# Nanobody swaps against a Hyphomicrobiales phospholipase

The target was a phospholipase from Hyphomicrobiales.

Target sequence: MPDTEFVSPHAPEPLPQSPSGRQWWDLNVRSDAERWAGLNRSGPGLDAFITAELERTGLPAGKLALVGFSQGTMMALHVGLRRPQALAGIIGYSGILAGAEHLKGEIKSRPPVFLAHGTMDQVIPVDALVSSVEALAENEVPRSWHVAHGMAHGIDRTGLSLGAEFLQKRLS

Starting nanobody, numbered sequentially: QVQLQESGGGLVQPGGSLRLSCAASGDTSGLLLMGWYRQSPGKQRELVATILRSGHTDHVYSVKGRFTISRENAKNAWYLQMNSLKPEDTGVYYCHAFFKGYRQSWGQGTQVTVSS

Structure prediction before any mutation:
């Protein structure tokens, strides 16, 4: 990926359990309604960041991809699918498409999505991969996935390699 | 408890076809996904195809277009249709089921040998 710039927005809130960690909303929130509210509160910030990066580079939306992990996956899916011009693609590691019941009425574009998840993830159970694929399919979003047998909350070598291949295909 | 039993392996010439079956016995409630894996000689076990509880499927690139994973709900059975077989498809094929609550089960495996 030598012709690709990697840019990482810093999440606005510190993590309570890690002095150097950041979060988009309070990770102790567990209800679907609270997660949804956090996404809608934080989503505009990521959306503005993406717009600013497209303006800075002069690139069209189809030359920008999102990559997320955990909470970052939730943000990438939420914002990316609600942008009017489709991004190149979205990679989500170990996350969930939150608020799937709202997606049909709110979706504005259908960039391809690659999801990867470990079967032994006890932070976000692999059920999230299954439900996310279902929601993407119902909304006609191109999707593929990797199931990492035995992996906990993380990214395995195969998932990383498949994600890199996905990005290379989408950004070339 | 869920027990998985594979069948349908064997010796086949290049270009041939086989249909693997995975039959489940016991309580299959809470199933999230099932996968077919293979272990080639001298290599680690690798994923070949997955099917989610919803019926959505995915296949690794090397078998896409040649292999098809499927499910027959009435029989608690899953299948791997393998067409256009190549010598590199040789190996032991395993089915694997993963359930809510982190329960899982593996079959014993079935040998597929592709040789002239």
């Amino acid at each position: 990926m030598p012709d690709t710039e990697f840019v990482s927005p810093h999440a606005p809130e510190p993590l309570p359990q890690s002095p150097s960690g950041r979060q988009w909303w309070d990770l102790n929130v567990r209800s679907d309604a609270e997660r949804w509210a956090g996404l809608n509160r934080s989503g505009p910030g990521l959306d503005a960041f993406i717009t600013a990066e497209l303006e800075r580079t002069g690139l069209p939306a189809g030359k920008l991809a999102l990559v997320g992990f955990s909470q970052g996956t939730m943000m990438a899916l939420h914002v990316g699918l609600r942008r009017p011009q489709a991004l190149a693609g979205i990679i989500g590691y170990s996350g969930i498409l939150a608020g799937a019941e709202h997606l049909k009425g709110e979706i504005k574009s259908r960039p391809p999505v690659f999801l990867a998840h470990g079967t032994m993830d006890q932070v976000i159970p692999v059920d999230a991969l299954v439900s996310s694929v279902e929601a993407l399919a119902e909304n006609e979003v191109p999707r593929s996935w990797h199931v990492a047998h035995g992996m906990a909350h993380g990214i395995d070598r195969t998932g990383l390699s498949l994600g890199a291949e996905f990005l290379q295909k989408r950004l070339s | 408890q869920v027990q998985l039993q594979e069948s349908g392996g064997g010796l086949v010439q290049p270009g041939g076809s086989l249909r693997l079956s995975c039959a489940a016995s016991g309580d299959t409630s809470g199933l999230l996904l099932m996968g077919w894996y293979r272990q080639s000689p001298g290599k680690q076990r690798e994923l070949v195809a997955t099917i989610l509880r919803s019926g959505h499927t995915d296949h690794v690139y090397s078998v896409k277009g040649r292999f098809t994973i499927s499910r027959e709900n009435a029989k608690n059975a899953w299948y791997l249709q393998m067409n256009s077989l190549k010598p590199e498809d040789t190996g032991v094929y395993y089915c694997h089921a993963f359930f809510k609550g982190y329960r899982q089960s593996w079959g014993q495996g079935t040998q597929v040998t592709v040789s002239s």

All structures and binding effects were computed rather than measured, and may be mistaken.

## Trial 1

In L32N + T57F, the nanobody gave up a leucine resting on target D127 and a threonine grazing target W145. The variant ranked far worse than the starting design, which remained the incumbent. No reliable binding pose emerged, so contacts could not explain the loss.

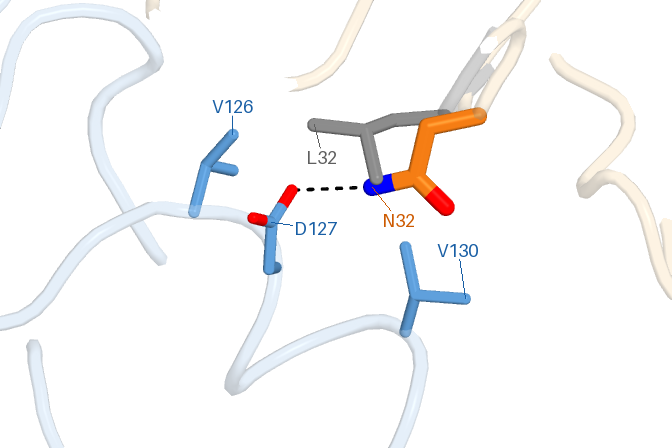
L32N near target V126, D127 and V130, with the old side chain gray, the new one orange and target residues blue. Throughout, dashed lines are the polar contacts of just the one model drawn; only those that persist from model to model count as bonds in the text.

## Trial 2

L52W + H56Y + F98T + Y102I changed two CDR2 residues lying on target V133 and W145 and two CDR3 residues on target M120. A large loss was predicted. The nanobody could not be placed with confidence, perhaps because both patches were disturbed together.

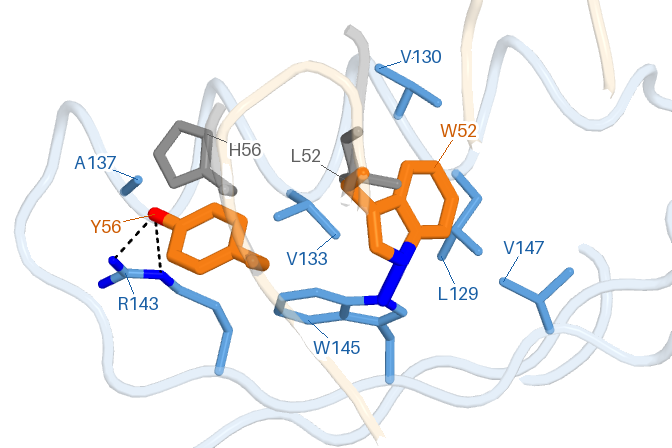
L52W + H56Y near target V133, A137 and W145.

## Trial 3

L32T + R53K + S54V + Y102L altered residues touching target D127, E134 and M120, including the arginine salt-bridged to E134. It scored far below the incumbent. Its pose was too uncertain to suggest a cause.

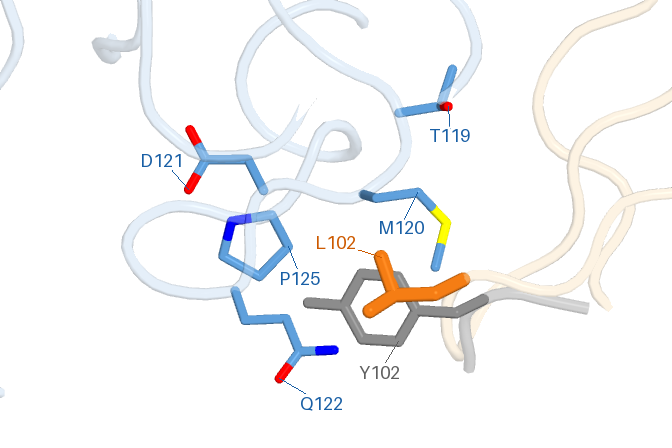
Y102L laid onto the earlier design's pose, near target M120, D121 and Q122.

## Trial 4

H56L replaced a CDR2 histidine lying against target V133, A137 and W145. The swap was predicted to stabilize the complex greatly, and the variant became the incumbent. Leucine retained V133 and A137, while nanobody D58 gained contact with target S144. These two nonpolar side chains probably suited leucine better than a polar imidazole ring.

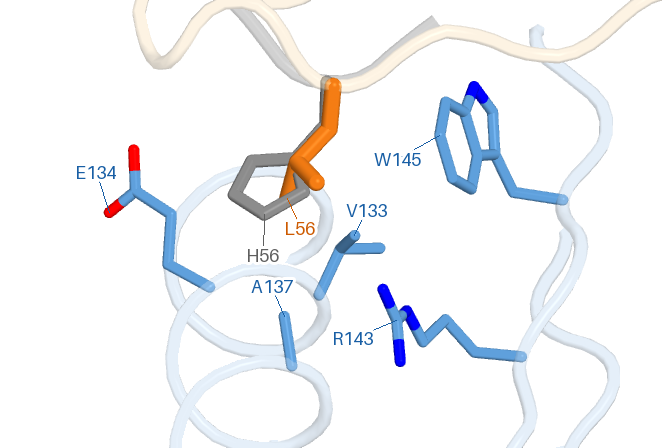
H56L near target V133, A137 and W145.

## Trial 5

L56W enlarged the new leucine on target V133 and A137. The result was expected to be a much weaker binder. Tryptophan also reached target R143 and W145, but nanobody D58 lost target S144, and nanobody H96 lost target H149. The bulky ring may have shifted the wider interface.

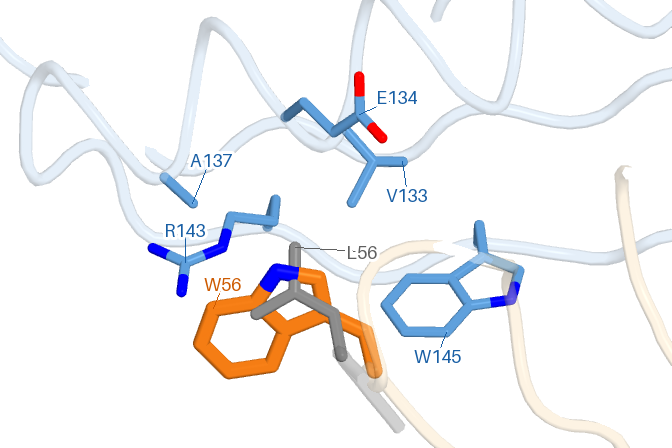
L56W near target V133, R143 and W145.

## Trial 6

L33F + D58N changed a CDR1 leucine on target V147 and a CDR2 aspartate hydrogen-bonded to the backbone of target W145. The pair ranked better and was carried forward. Asparagine preserved the bond, and phenylalanine added target V126. Fuller coverage of the valines plausibly helped, although neither swap was tested alone.

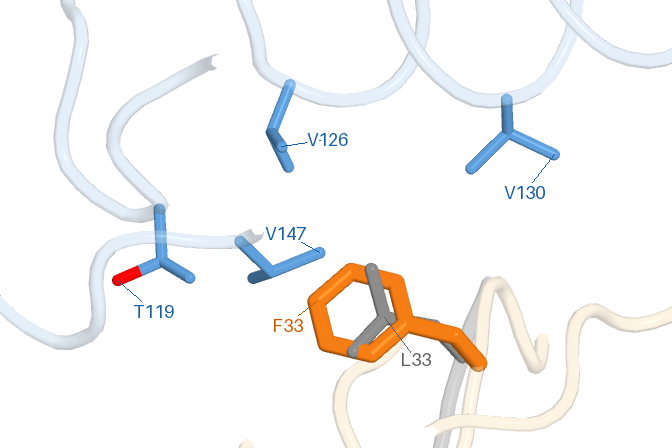
L33F near target V126, V130 and V147.

## Trial 7

R53K + L56P + N58D + Q104E altered the CDR2 partners of target E134, A137 and W145, plus a CDR3 glutamine brushing target H149. The set was predicted to destabilize the complex severely. Nanobody E104 hydrogen-bonded to H149, but lysine formed no salt bridge and proline lost A137. Those CDR2 losses likely outweighed any new bonds.

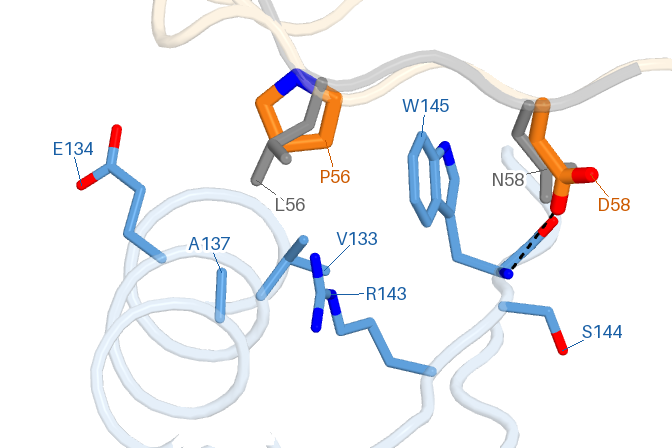
L56P + N58D near target V133, A137 and W145.

## Trial 8

R53W + L56V + H96N + Y102F replaced residues beside target E134, V133, H149 and M120, respectively. The variant ranked far worse. Tryptophan found no steady partner, and valine touched only target W145. Losing the salt bridge and the leucine's packing was a plausible cause, even with phenylalanine spread along the target's T119–P125 loop.

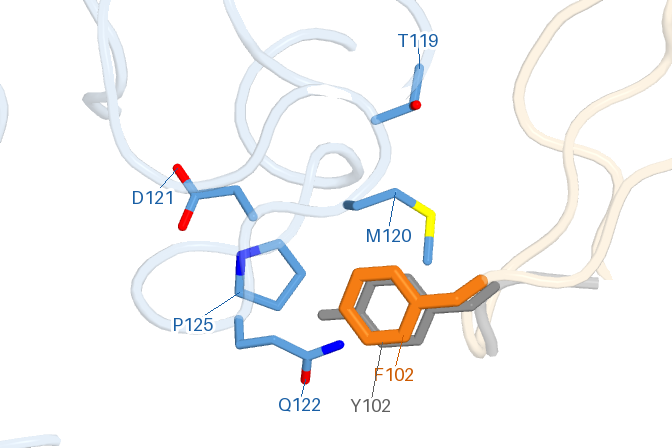
Y102F near target M120, Q122 and P125.

## Trial 9

H96S + F98W changed two CDR3 residues: a histidine skimming target H149 and a phenylalanine against target T119, M120 and V126. The predicted loss was large. Serine made no lasting contact, and tryptophan lost V126. The smaller residue may have left a gap, or the larger fitted poorly.

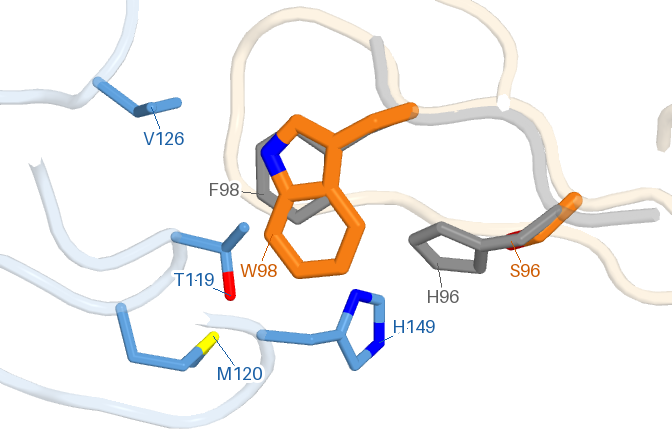
H96S + F98W near target T119, V126 and H149.

## Trial 10

L32I + L52F exchanged one leucine on target D127 and another on target V133 and W145. This pair scored far below the incumbent. Isoleucine moved to target V130 and phenylalanine added target L129 and V130, but nanobody R53 lost its salt bridge. The ring may have crowded the neighboring arginine.

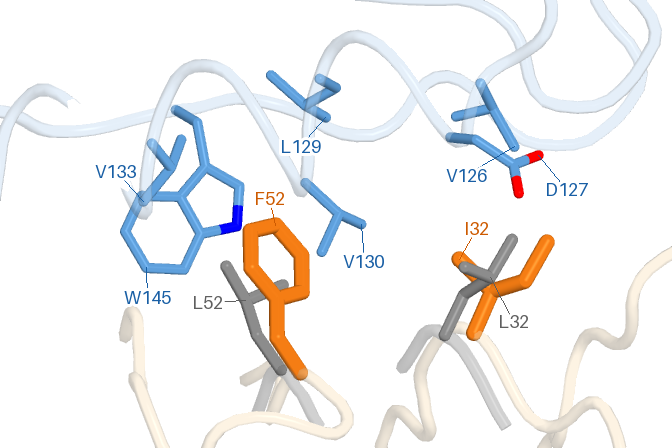
L32I + L52F near target D127, V130 and W145.

## Trial 11

F98I + Y102F changed both rings on target M120, including the tyrosine hydrogen-bonded to the backbone of target D121. A weaker binder was expected. Isoleucine retained only target T119, while phenylalanine lost the bond but reached target P125. Thinner packing at position 98 may have been the cost.

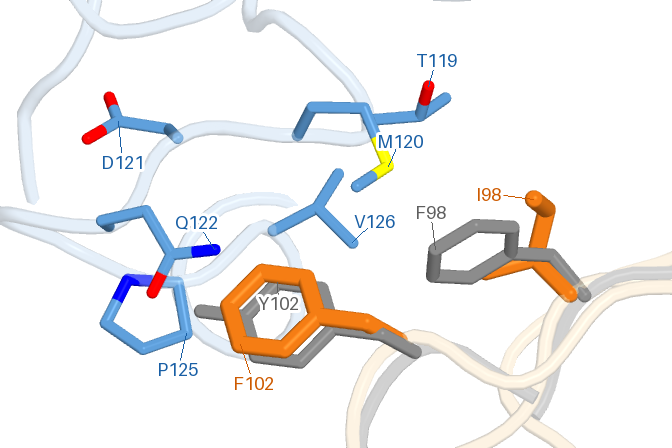
F98I + Y102F near target T119, M120 and D121.

## Trial 12

Y102N replaced only the tyrosine, which lay along target M120 and Q122 while bonding to D121. It ranked worse. Asparagine merely grazed target T119, apparently too short to cover this loop.

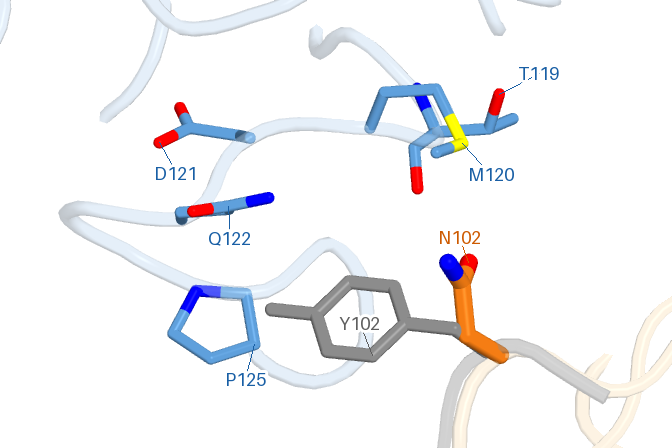
Y102N near target M120, D121 and Q122.

## Trial 13

G30T + M34V + F98Q + Q104E changed two CDR1 residues without steady target contacts, the phenylalanine on target T119, M120 and V126, and the glutamine near target H149. A predicted gain made this the incumbent. Nanobody Q98 kept only T119, but E104 hydrogen-bonded to H149 and H96 settled against it. Nanobody F33 and L52 both gained target V130. Glutamate is a good acceptor for a histidine's hydrogen bond and may have offset the lost packing, but no swap could be credited individually.

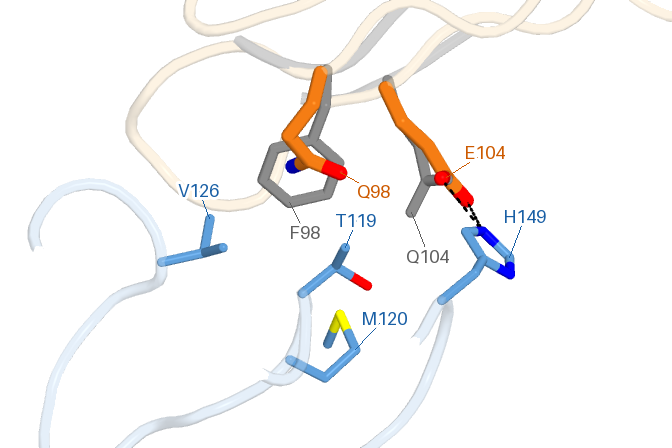
F98Q + Q104E near target T119, M120 and H149.

## Trial 14

L32N + F33N put amides in place of CDR1 residues that together covered target V126, D127, V130 and V147. Strong destabilization was predicted. Nanobody N32 hydrogen-bonded to D127, but N33 scarcely reached the valines, and the salt bridge to target E134 disappeared. Small polar groups were probably poor cover for this largely hydrophobic patch.

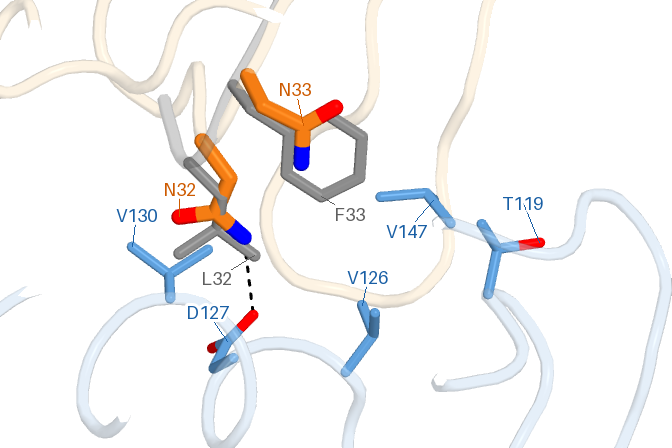
L32N + F33N near target D127, V130 and V147.

## Trial 15

Y102F, now alone, removed the hydroxyl from the tyrosine bonded to target D121. The variant ranked about level with the incumbent and was not adopted. Phenylalanine lay against target M120, D121, Q122 and P125 without the hydrogen bond. Taken with trial 12, this suggested that the ring mattered more than the hydroxyl.

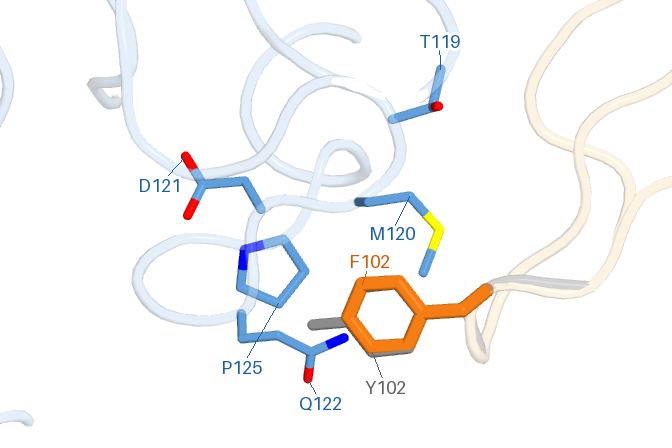
Y102F near target M120, D121 and P125.

## Trial 16

F33E + L52W changed the phenylalanine on target V126, V130 and V147 and the leucine on target V130, V133 and W145. The variant was expected to bind far more weakly. No dependable pose was found, though a charge among valines or excess bulk at position 52 could have been responsible.

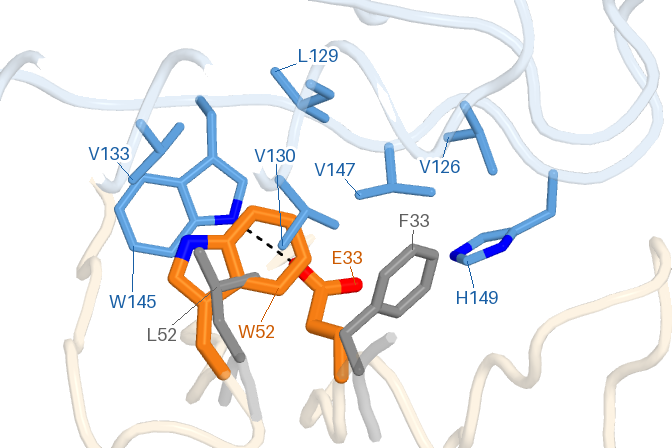
F33E + L52W near target V130, W145 and V147.

## Trial 17

L52V + N58D shortened that same leucine and replaced the asparagine bonded to the backbone of target W145. Predicted binding was essentially unchanged, and the incumbent stayed. Valine lost target V133 and aspartate lost the backbone bond, while nanobody S54 gained a hydrogen bond to target E134, possibly compensating.

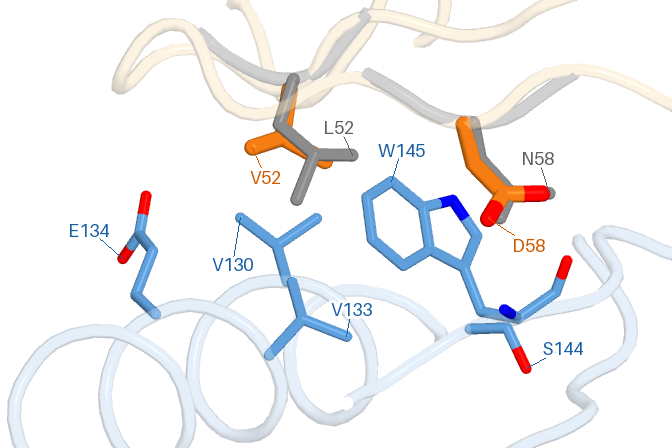
L52V + N58D near target V133, E134 and W145.

## What the predictions favored

The best design came from trial 13 and ranked far better than the start. It carried G30T + L33F + M34V + H56L + D58N + F98Q + Q104E.

Final sequence: QVQLQESGGGLVQPGGSLRLSCAASGDTSTLLFVGWYRQSPGKQRELVATILRSGLTNHVYSVKGRFTISRENAKNAWYLQMNSLKPEDTGVYYCHAQFKGYRESWGQGTQVTVSS

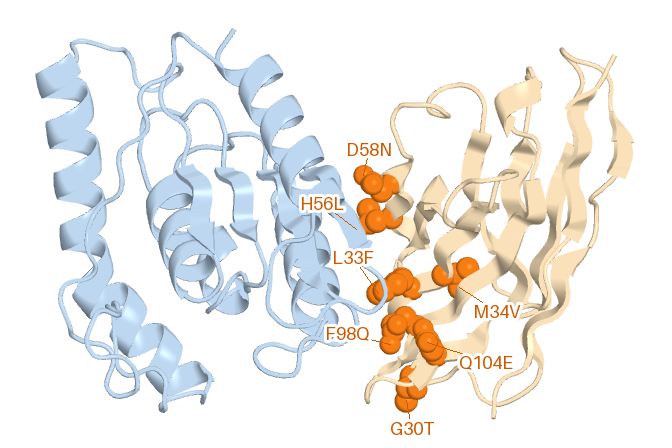
The final complex, with the target pale blue, the nanobody pale orange and side chains differing from the start as orange spheres.

The predictions favored hydrophobic side chains sized to the target's nonpolar patches. Leucine at nanobody position 56, against target V133 and A137, was the only gain traced to a single swap. Combined swaps supported phenylalanine at 33 over the target's valines, leucine at 32, and leucine or valine at 52. An aromatic ring at 102 suited the target loop around M120.

Around this core, the favored design used R53 for a salt bridge to target E134, and T50 and N58 for hydrogen bonds to target W145. Its E104 bonded to target H149, which nanobody Y37, H96 and W106 also touched. Glutamine was tolerated at 98.

The predictions argued most directly against tryptophan at 56 and asparagine at 102. Less certainly, because those swaps came in groups, they disfavored aromatic bulk at 52, polar or charged residues at 33, and replacing the arginine at 53.